Student: What is the target?

Tutor: A Gins51 C-terminal domain-containing protein from the TACK group of archaea, possibly just one domain of it. The site is mostly helical, mixing hydrophobic and charged side chains.

Student: The target sequence is MENGFYEEAKKLIARMREEAERSSDVMAEILRREADICEELLSKIARIRALKRIIAGTLNEAPEDERRAIEGRKEEIKVEKRRRLAQVMFIKSAPSIVGEDLKVYGPFKAGDVALMPRANAEALEKKGIVEVVD
The starting binder, a 70-residue minibinder, is MYEEELEEEEEEVEELVEPREPLKEMFKEYLAAKAKSGDPGSKPEVKVAKDYMEAIDKFWAKMLELVFFP

The predicted pose of the binder on its target:
Amino acid sequence: MENGFYEEAKKLIARMREEAERSSDVMAEILRREADICEELLSKIARIRALKRIIAGTLNEAPEDERRAIEGRKEEIKVEKRRRLAQVMFIKSAPSIVGEDLKVYGPFKAGDVALMPRANAEALEKKGIVEVVD
Amino acid sequence: MYEEELEEEEEEVEELVEPREPLKEMFKEYLAAKAKSGDPGSKPEVKVAKDYMEAIDKFWAKMLELVFFP
Repeated sequence: MENGFYEEAKKLIARMREEAERSSDVMAEILRREADICEELLSKIARIRALKRIIAGTLNEAPEDERRAIEGRKEEIKVEKRRRLAQVMFIKSAPSIVGEDLKVYGPFKAGDVALMPRANAEALEKKGIVEVVD
Repeated sequence: MYEEELEEEEEEVEELVEPREPLKEMFKEYLAAKAKSGDPGSKPEVKVAKDYMEAIDKFWAKMLELVFFP
């Protein structure tokens, strides 16, 4: 039902727009407006269902439409991941390292400022190589 | 955080209900005017419009159920 529901809804929306092309000006406007509202509602429903699944820890079981609806939140999720990064100032020089994110950081000289995963920054701070300047 | 986002999205659904009600009334008034005209060419258009209105109502009822169903 879940995947079939979204597909049926999309078919209804498409049929409304197709019928609008065959209709008088007044009827066409009404159908287009209804199709637009229904399409927006379908998008919001998919996002709402995806959010409920994230809260429940069941997003991996969600229909494709619901998983894709959370894609519009990738920018917000990226902002949250950036809060997991730490800004550091290097006290000592350091060679290139591979961070937890599998990216290469460095090499660095004393006085350099960099943004790196907080776990890596804290490890370097414990070694006296950097100072976290957040 | 996700709970706050969920509440916001649910409120936005209510915002879609508001503009739909006037549109639904326009639909009914248009159909009533066509029926009064007695124009034989309008009968197929009225049937098509009624069929879509019923489908749209079913769609909305199901969507609202999914919004508030756990």

Tutor: Its two helices lie across that site. Every structure and outcome here is computed, not measured. Each mutant alters the template, the best binder so far.

Student: Binder Val48 touches target Glu19, and binder Pro70 grazes target Arg49. How do V48I and P70G rate?

Tutor: Most likely neutral for predicted binding, so the template stays. Ile48 keeps the Glu19 contact, and Gly70 forms a backbone hydrogen bond to Arg49. An extra methyl group seems to fit at 48.

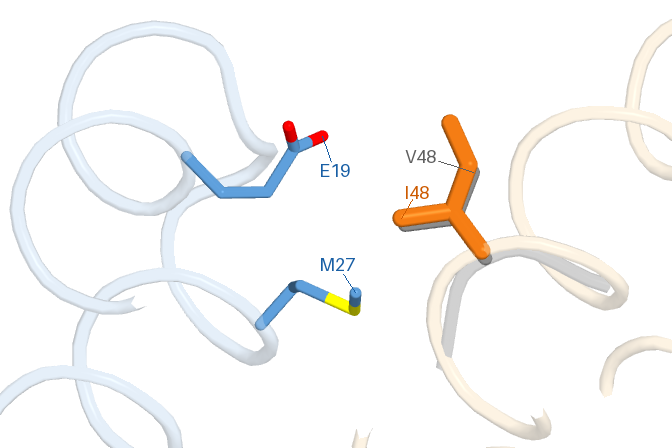
V48I beside target Glu19 and Met27, with the old side chain gray, the new one orange and target residues blue. Here and below, any dashes link polar atoms that lie close in one sampled model; the text counts only contacts that most of the models share.

Student: Binder Glu10 skims target Ile48 and Lys52, while binder Ala49 meets target Met27. Is E10D with A49S stronger or weaker?

Tutor: Weaker, by prediction, and both are dropped. Ser49 still meets Met27, but binder Tyr52 loses its contacts with target Leu31 and the Arg15 backbone. A hydroxyl may suit this greasy spot poorly, though the shorter Asp10 could also matter.

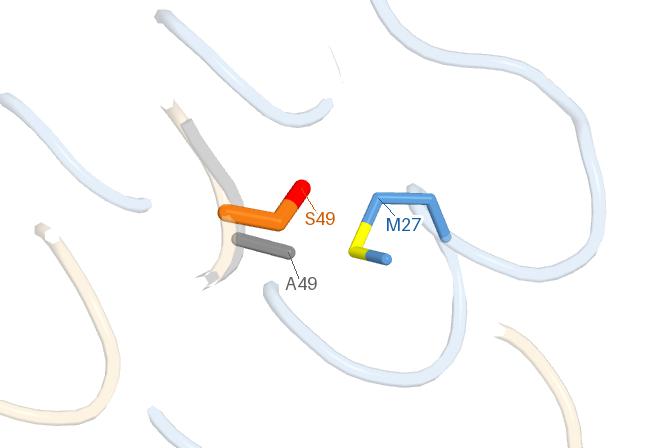
A49S beside target Met27.

Student: Binder Glu12 forms a salt bridge with target Lys44. Does E12L, with E10A and V48F, lose affinity?

Tutor: Yes, predicted affinity falls, so the template stays. Leu12 cannot form the bridge. Phe48 reaches target Arg15, Glu19 and Leu31, while binder Tyr52 loses Glu19. Crowding or the missing charge could be responsible.

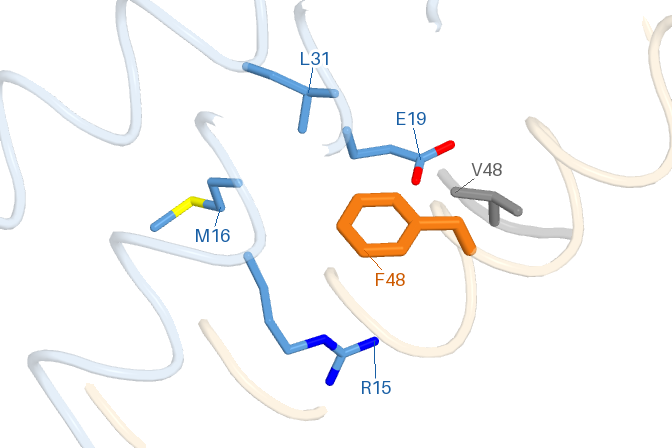
V48F with target Arg15, Met16, Glu19 and Leu31.

Student: Binder Glu5 pairs with target Arg73, Leu16 lies against target Glu40, Leu41 and Lys44, and Phe69's backbone bonds to target Arg49 and Lys52. Are E5R, L16R and F69Q deleterious?

Tutor: No, they are predicted neutral and are not kept. Arg5 sits near the like charges of target Arg73 and Arg84, but Arg16 pairs with Glu40, and Gln69 adds a hydrogen bond to target Glu2. Gains may offset the repulsion.

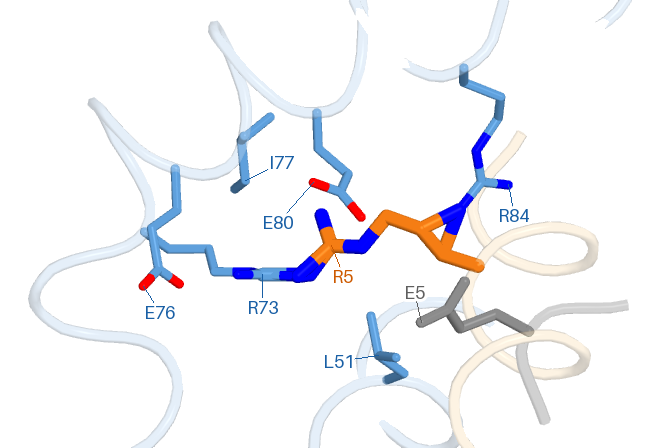
E5R with target Leu51, Arg73 and Arg84.

Student: Binder Tyr2 and Glu3 touch target Ile55, and binder Phe27 covers target Met27 and Ile30. How do Y2P, E3R and F27A rate?

Tutor: Probably neutral for modelled binding, leaving the template unchanged. Pro2 and Arg3 still touch Ile55, and Ala27 retains Ile30. Neither aromatic ring appears essential.

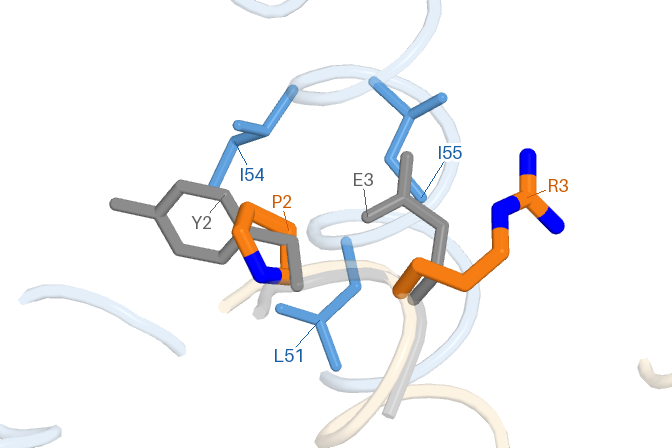
Y2P and E3R near target Leu51, Ile54 and Ile55, with the old binder laid onto the new pose.

Student: Binder Leu6 contacts target Ile48, Leu51 and Lys52, and binder Leu66 contacts target Phe5 and Ile45. Is L6I with L66A stronger or weaker?

Tutor: Neither; it is predicted on par and set aside. Ile6 loses Ile48, and Ala66 keeps only a backbone bond to target Arg49. A new salt bridge from binder Glu10 to Lys52 may compensate.

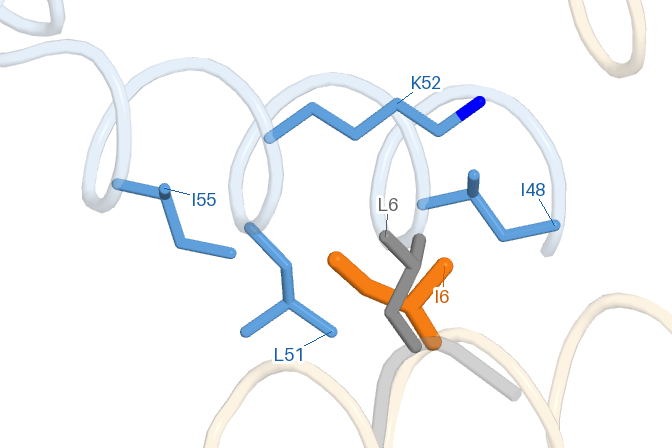
L6I with target Ile48, Leu51, Lys52 and Ile55.

Student: Binder Glu9 pairs with target Arg47, and binder Lys62 rests on target Phe5. Do L6T, E9A and K62R cost affinity?

Tutor: No, predicted affinity holds, and so does the template. Thr6 touches only target Lys52, Ala9 loses the bridge, and Arg62 keeps Phe5. Binder Glu10 again pairs with Lys52, perhaps covering the loss.

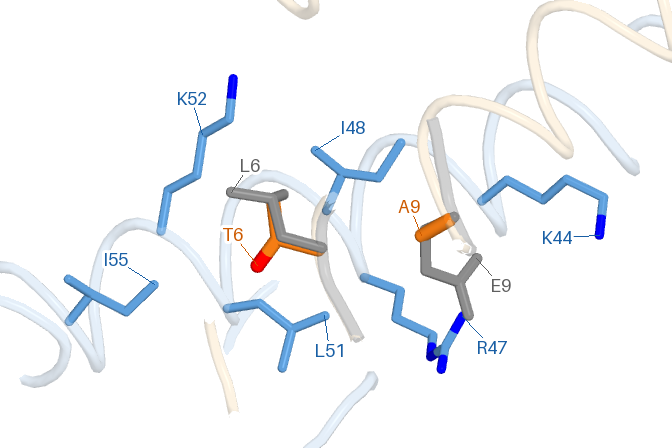
L6T and E9A near target Arg47, Ile48, Leu51 and Lys52.

Student: Are F27Y, K62G and P70Y deleterious, given those positions' contacts with target Met27, Ile30, Phe5 and Arg49?

Tutor: No, they are computed as neutral and not adopted. Tyr27 keeps Ile30, Gly62 hardly reaches Phe5, and Tyr70 only brushes the target. These side chains probably contribute little.

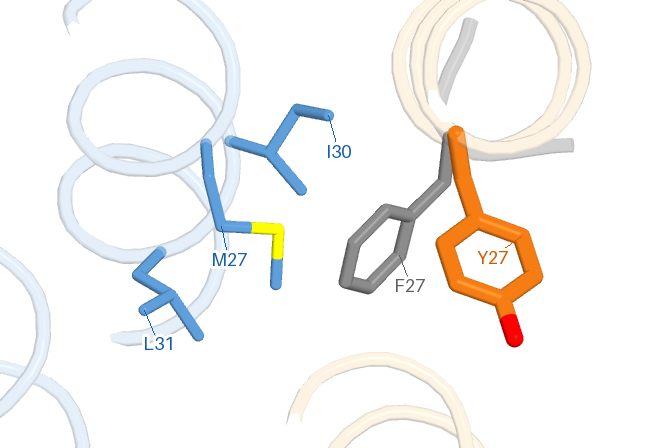
F27Y with target Met27, Ile30 and Leu31.

Student: Binder Leu23 lies against target Ile30, Arg33 and Glu34. How does L23Y rate alongside E9S and F27L?

Tutor: Most likely neutral in predicted binding, so nothing carries forward. Ser9 loses the target Arg47 bridge, Tyr23 makes only glancing contact, and Leu27 keeps Ile30. Binder Leu31 and Lys34 now reach target Met27, possibly making up the difference.

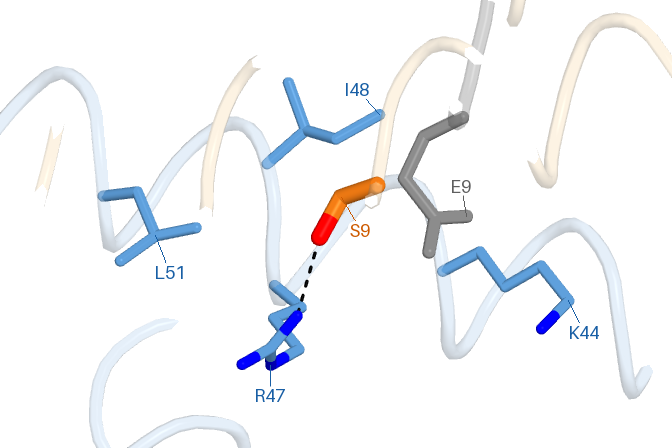
E9S with target Lys44, Arg47, Ile48 and Leu51.

Student: Binder Tyr52 spans target Leu12, Arg15, Met16, Glu19 and Leu31, while Phe59 meets target Ala9, Leu12, Cys38 and Leu42. With E3I, by target Ile55, are Y52L and F59M stronger or weaker?

Tutor: About level by prediction, and the template stands. Leu52 keeps Arg15, Met16 and Glu19, Met59 loses only Leu42, and Ile3 scarcely touches Ile55. Nonpolar chains apparently can stand in for these rings.

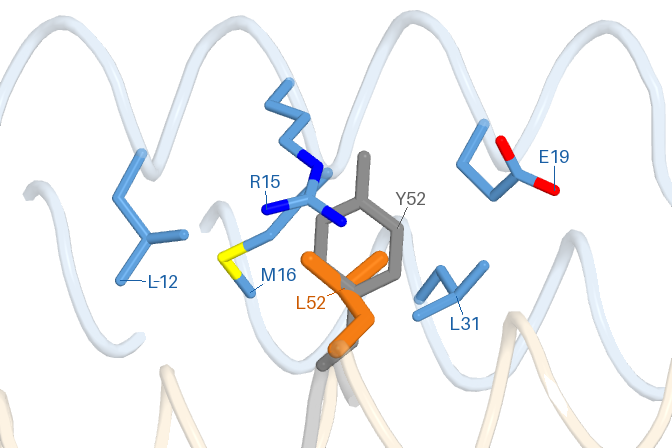
Y52L with target Leu12, Arg15, Met16, Glu19 and Leu31.

Student: Binder Ile56 sits against target Met16 and Glu34, and binder Glu5 against target Leu51 and Arg73. Does E5G with I56Q lose affinity?

Tutor: Yes, it is predicted to, and is discarded. Its placement is too uncertain to read contacts from. Glycine may loosen the first helix, or glutamine may disrupt hydrophobic packing.

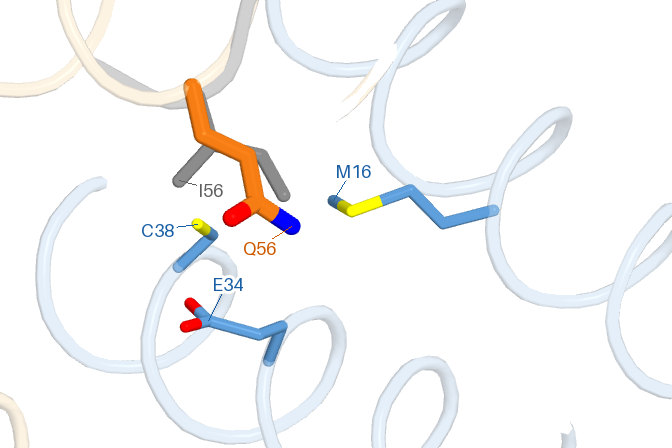
I56Q near target Met16, Glu34 and Cys38, with the mutant laid onto the earlier design's pose.

Student: Are L6V and P70E deleterious, replacing the leucine by target Ile48, Leu51 and Lys52 and the proline by target Arg49?

Tutor: No, the prediction is neutral, and the template remains. Val6 keeps Leu51 and Lys52, while Glu70 finds no lasting partner. Position 6 seems tolerant of smaller branched residues.

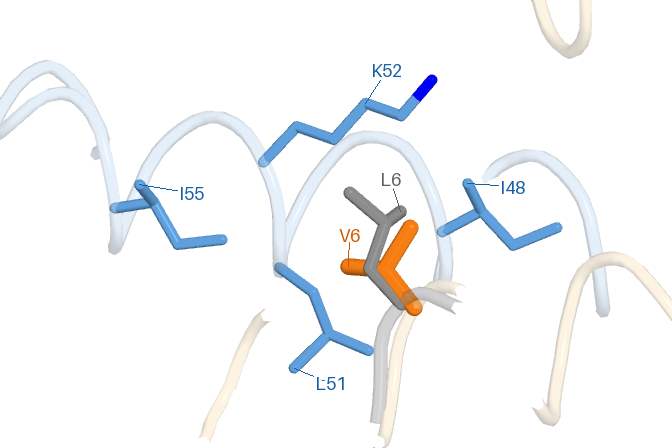
L6V with target Ile48, Leu51, Lys52 and Ile55.

Student: Binder Ser37 has no steady target contact. How does S37D rate with L6I and E9D, beside target Leu51 and Arg47?

Tutor: Most likely beneficial for predicted binding, and this becomes the template. Asp9 keeps the Arg47 bridge, Ile6 touches Leu51 and target Lys52, and Asp37 stays unengaged. Binder Glu10 pairs with Lys52, but it does so in neutral mutants too, so the contacts leave this gain unexplained.

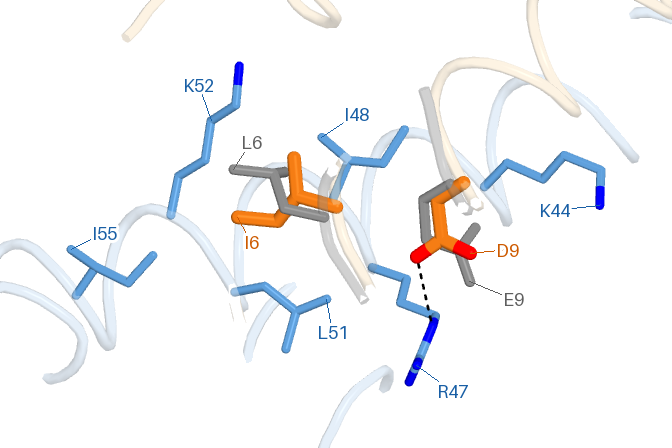
L6I and E9D near target Arg47, Ile48, Leu51 and Lys52.

Student: In this template, binder Glu45 has no steady partner, and Val67 touches target Ile45 and Ile48. Is E45K with V67A stronger or weaker?

Tutor: Stronger, by prediction, and both carry forward. Ala67 keeps just its backbone bond to target Lys52. Lys45 grazes target Asp25, which now also engages binder Tyr30 and Lys34. Swapping negative for positive near that acid may help, though neither substitution is tested alone.

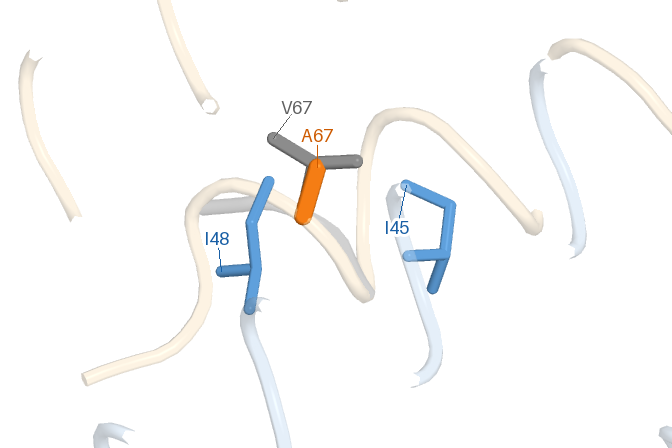
V67A beside target Ile45 and Ile48.

Student: Binder Leu23 now contacts target Arg33 and Glu34, Ala49 skims target Met27, and Phe69 lies against target Arg49. Do L23E, A49W and F69E lose affinity?

Tutor: Yes, the predicted loss is large, and the template stays. Glu23 pairs with Arg33 but sits near the like-charged Glu34, and Glu69 pairs with Arg49. Trp49 presses against target Met27, Ile30 and Leu31, and binder Lys34 loses its bridge to target Asp25. Bulk or repulsion may outweigh the new salt bridges.

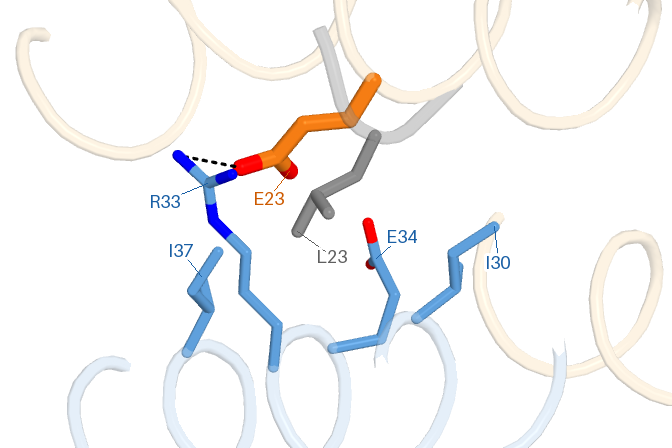
L23E with target Ile30, Arg33, Glu34 and Ile37.

Student: Binder Glu10 pairs with target Lys52, Phe59 now touches target Ala9 and Leu12, and Pro70 grazes target Arg49 and Lys52. Are E10L, F59M and P70Q deleterious?

Tutor: No, they are predicted to be advantageous and are kept. Leu10 trades the bridge for contact with target Ile48, Met59 adds target Phe5 and Cys38, and Gln70 forms a backbone bond to Arg49. Fuller hydrophobic contact may explain it, although F59M also appears in a neutral mutant.

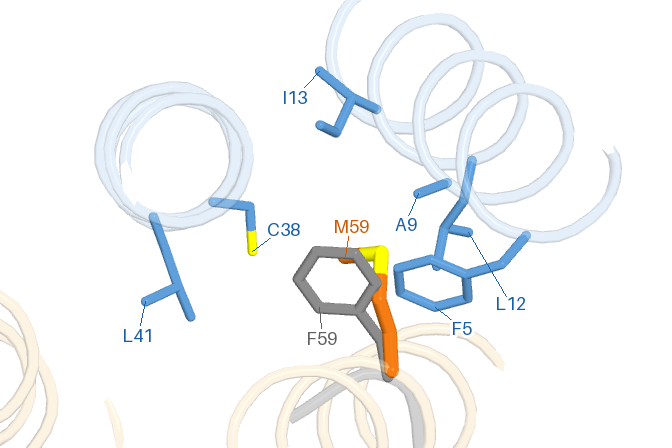
F59M with target Phe5, Ala9, Leu12 and Cys38.

Student: Which design is best overall?

Tutor: That one, carrying L6I, E9D, E10L, S37D, E45K, F59M, V67A and P70Q. It is predicted to bind far better than the start, with a confidently modelled interface.
Its sequence is MYEEEIEEDLEEVEELVEPREPLKEMFKEYLAAKAKDGDPGSKPKVKVAKDYMEAIDKMWAKMLELAFFQ

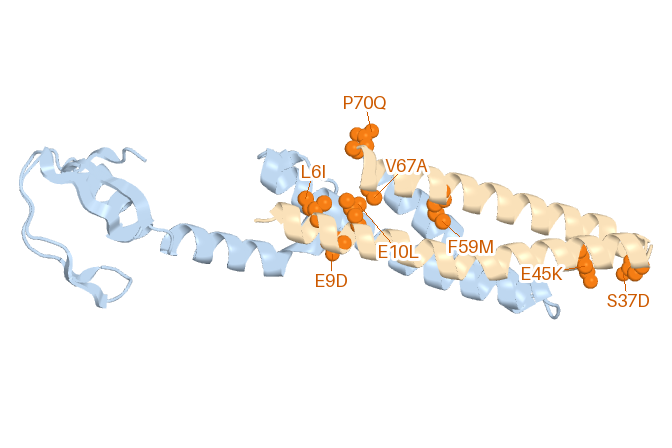
The final complex, target pale blue and binder pale orange, with side chains that differ from the start as orange spheres.

Student: So what does this target want from a binder?

Tutor: The predictions favor a hydrophobic face on the binder's second helix. Tyr52, Ile56, Met59, Trp60 and Met63 cover target Phe5, Leu12, Met16, Ile37 and Leu41, and aliphatic chains can serve at 52 and 59. On the first helix, Ile6 and Leu10 suit target Leu51 and Ile48.

Around that core, binder acids at 5, 9 and 12 meet target Arg73, Arg47 and Lys44, though the bridges from 5 and 9 appear dispensable. Binder Arg20 meets target Glu34, lysine is favored at 45, and the C-terminal backbone bonds to target Arg49 and Lys52.

Warnings are tentative because substitutions come in groups. The predictions favor keeping alanine at 49, a modest side chain at 48, a hydrophobe at 56 and the acid at 12, while avoiding glycine at 5 and glutamate at 23.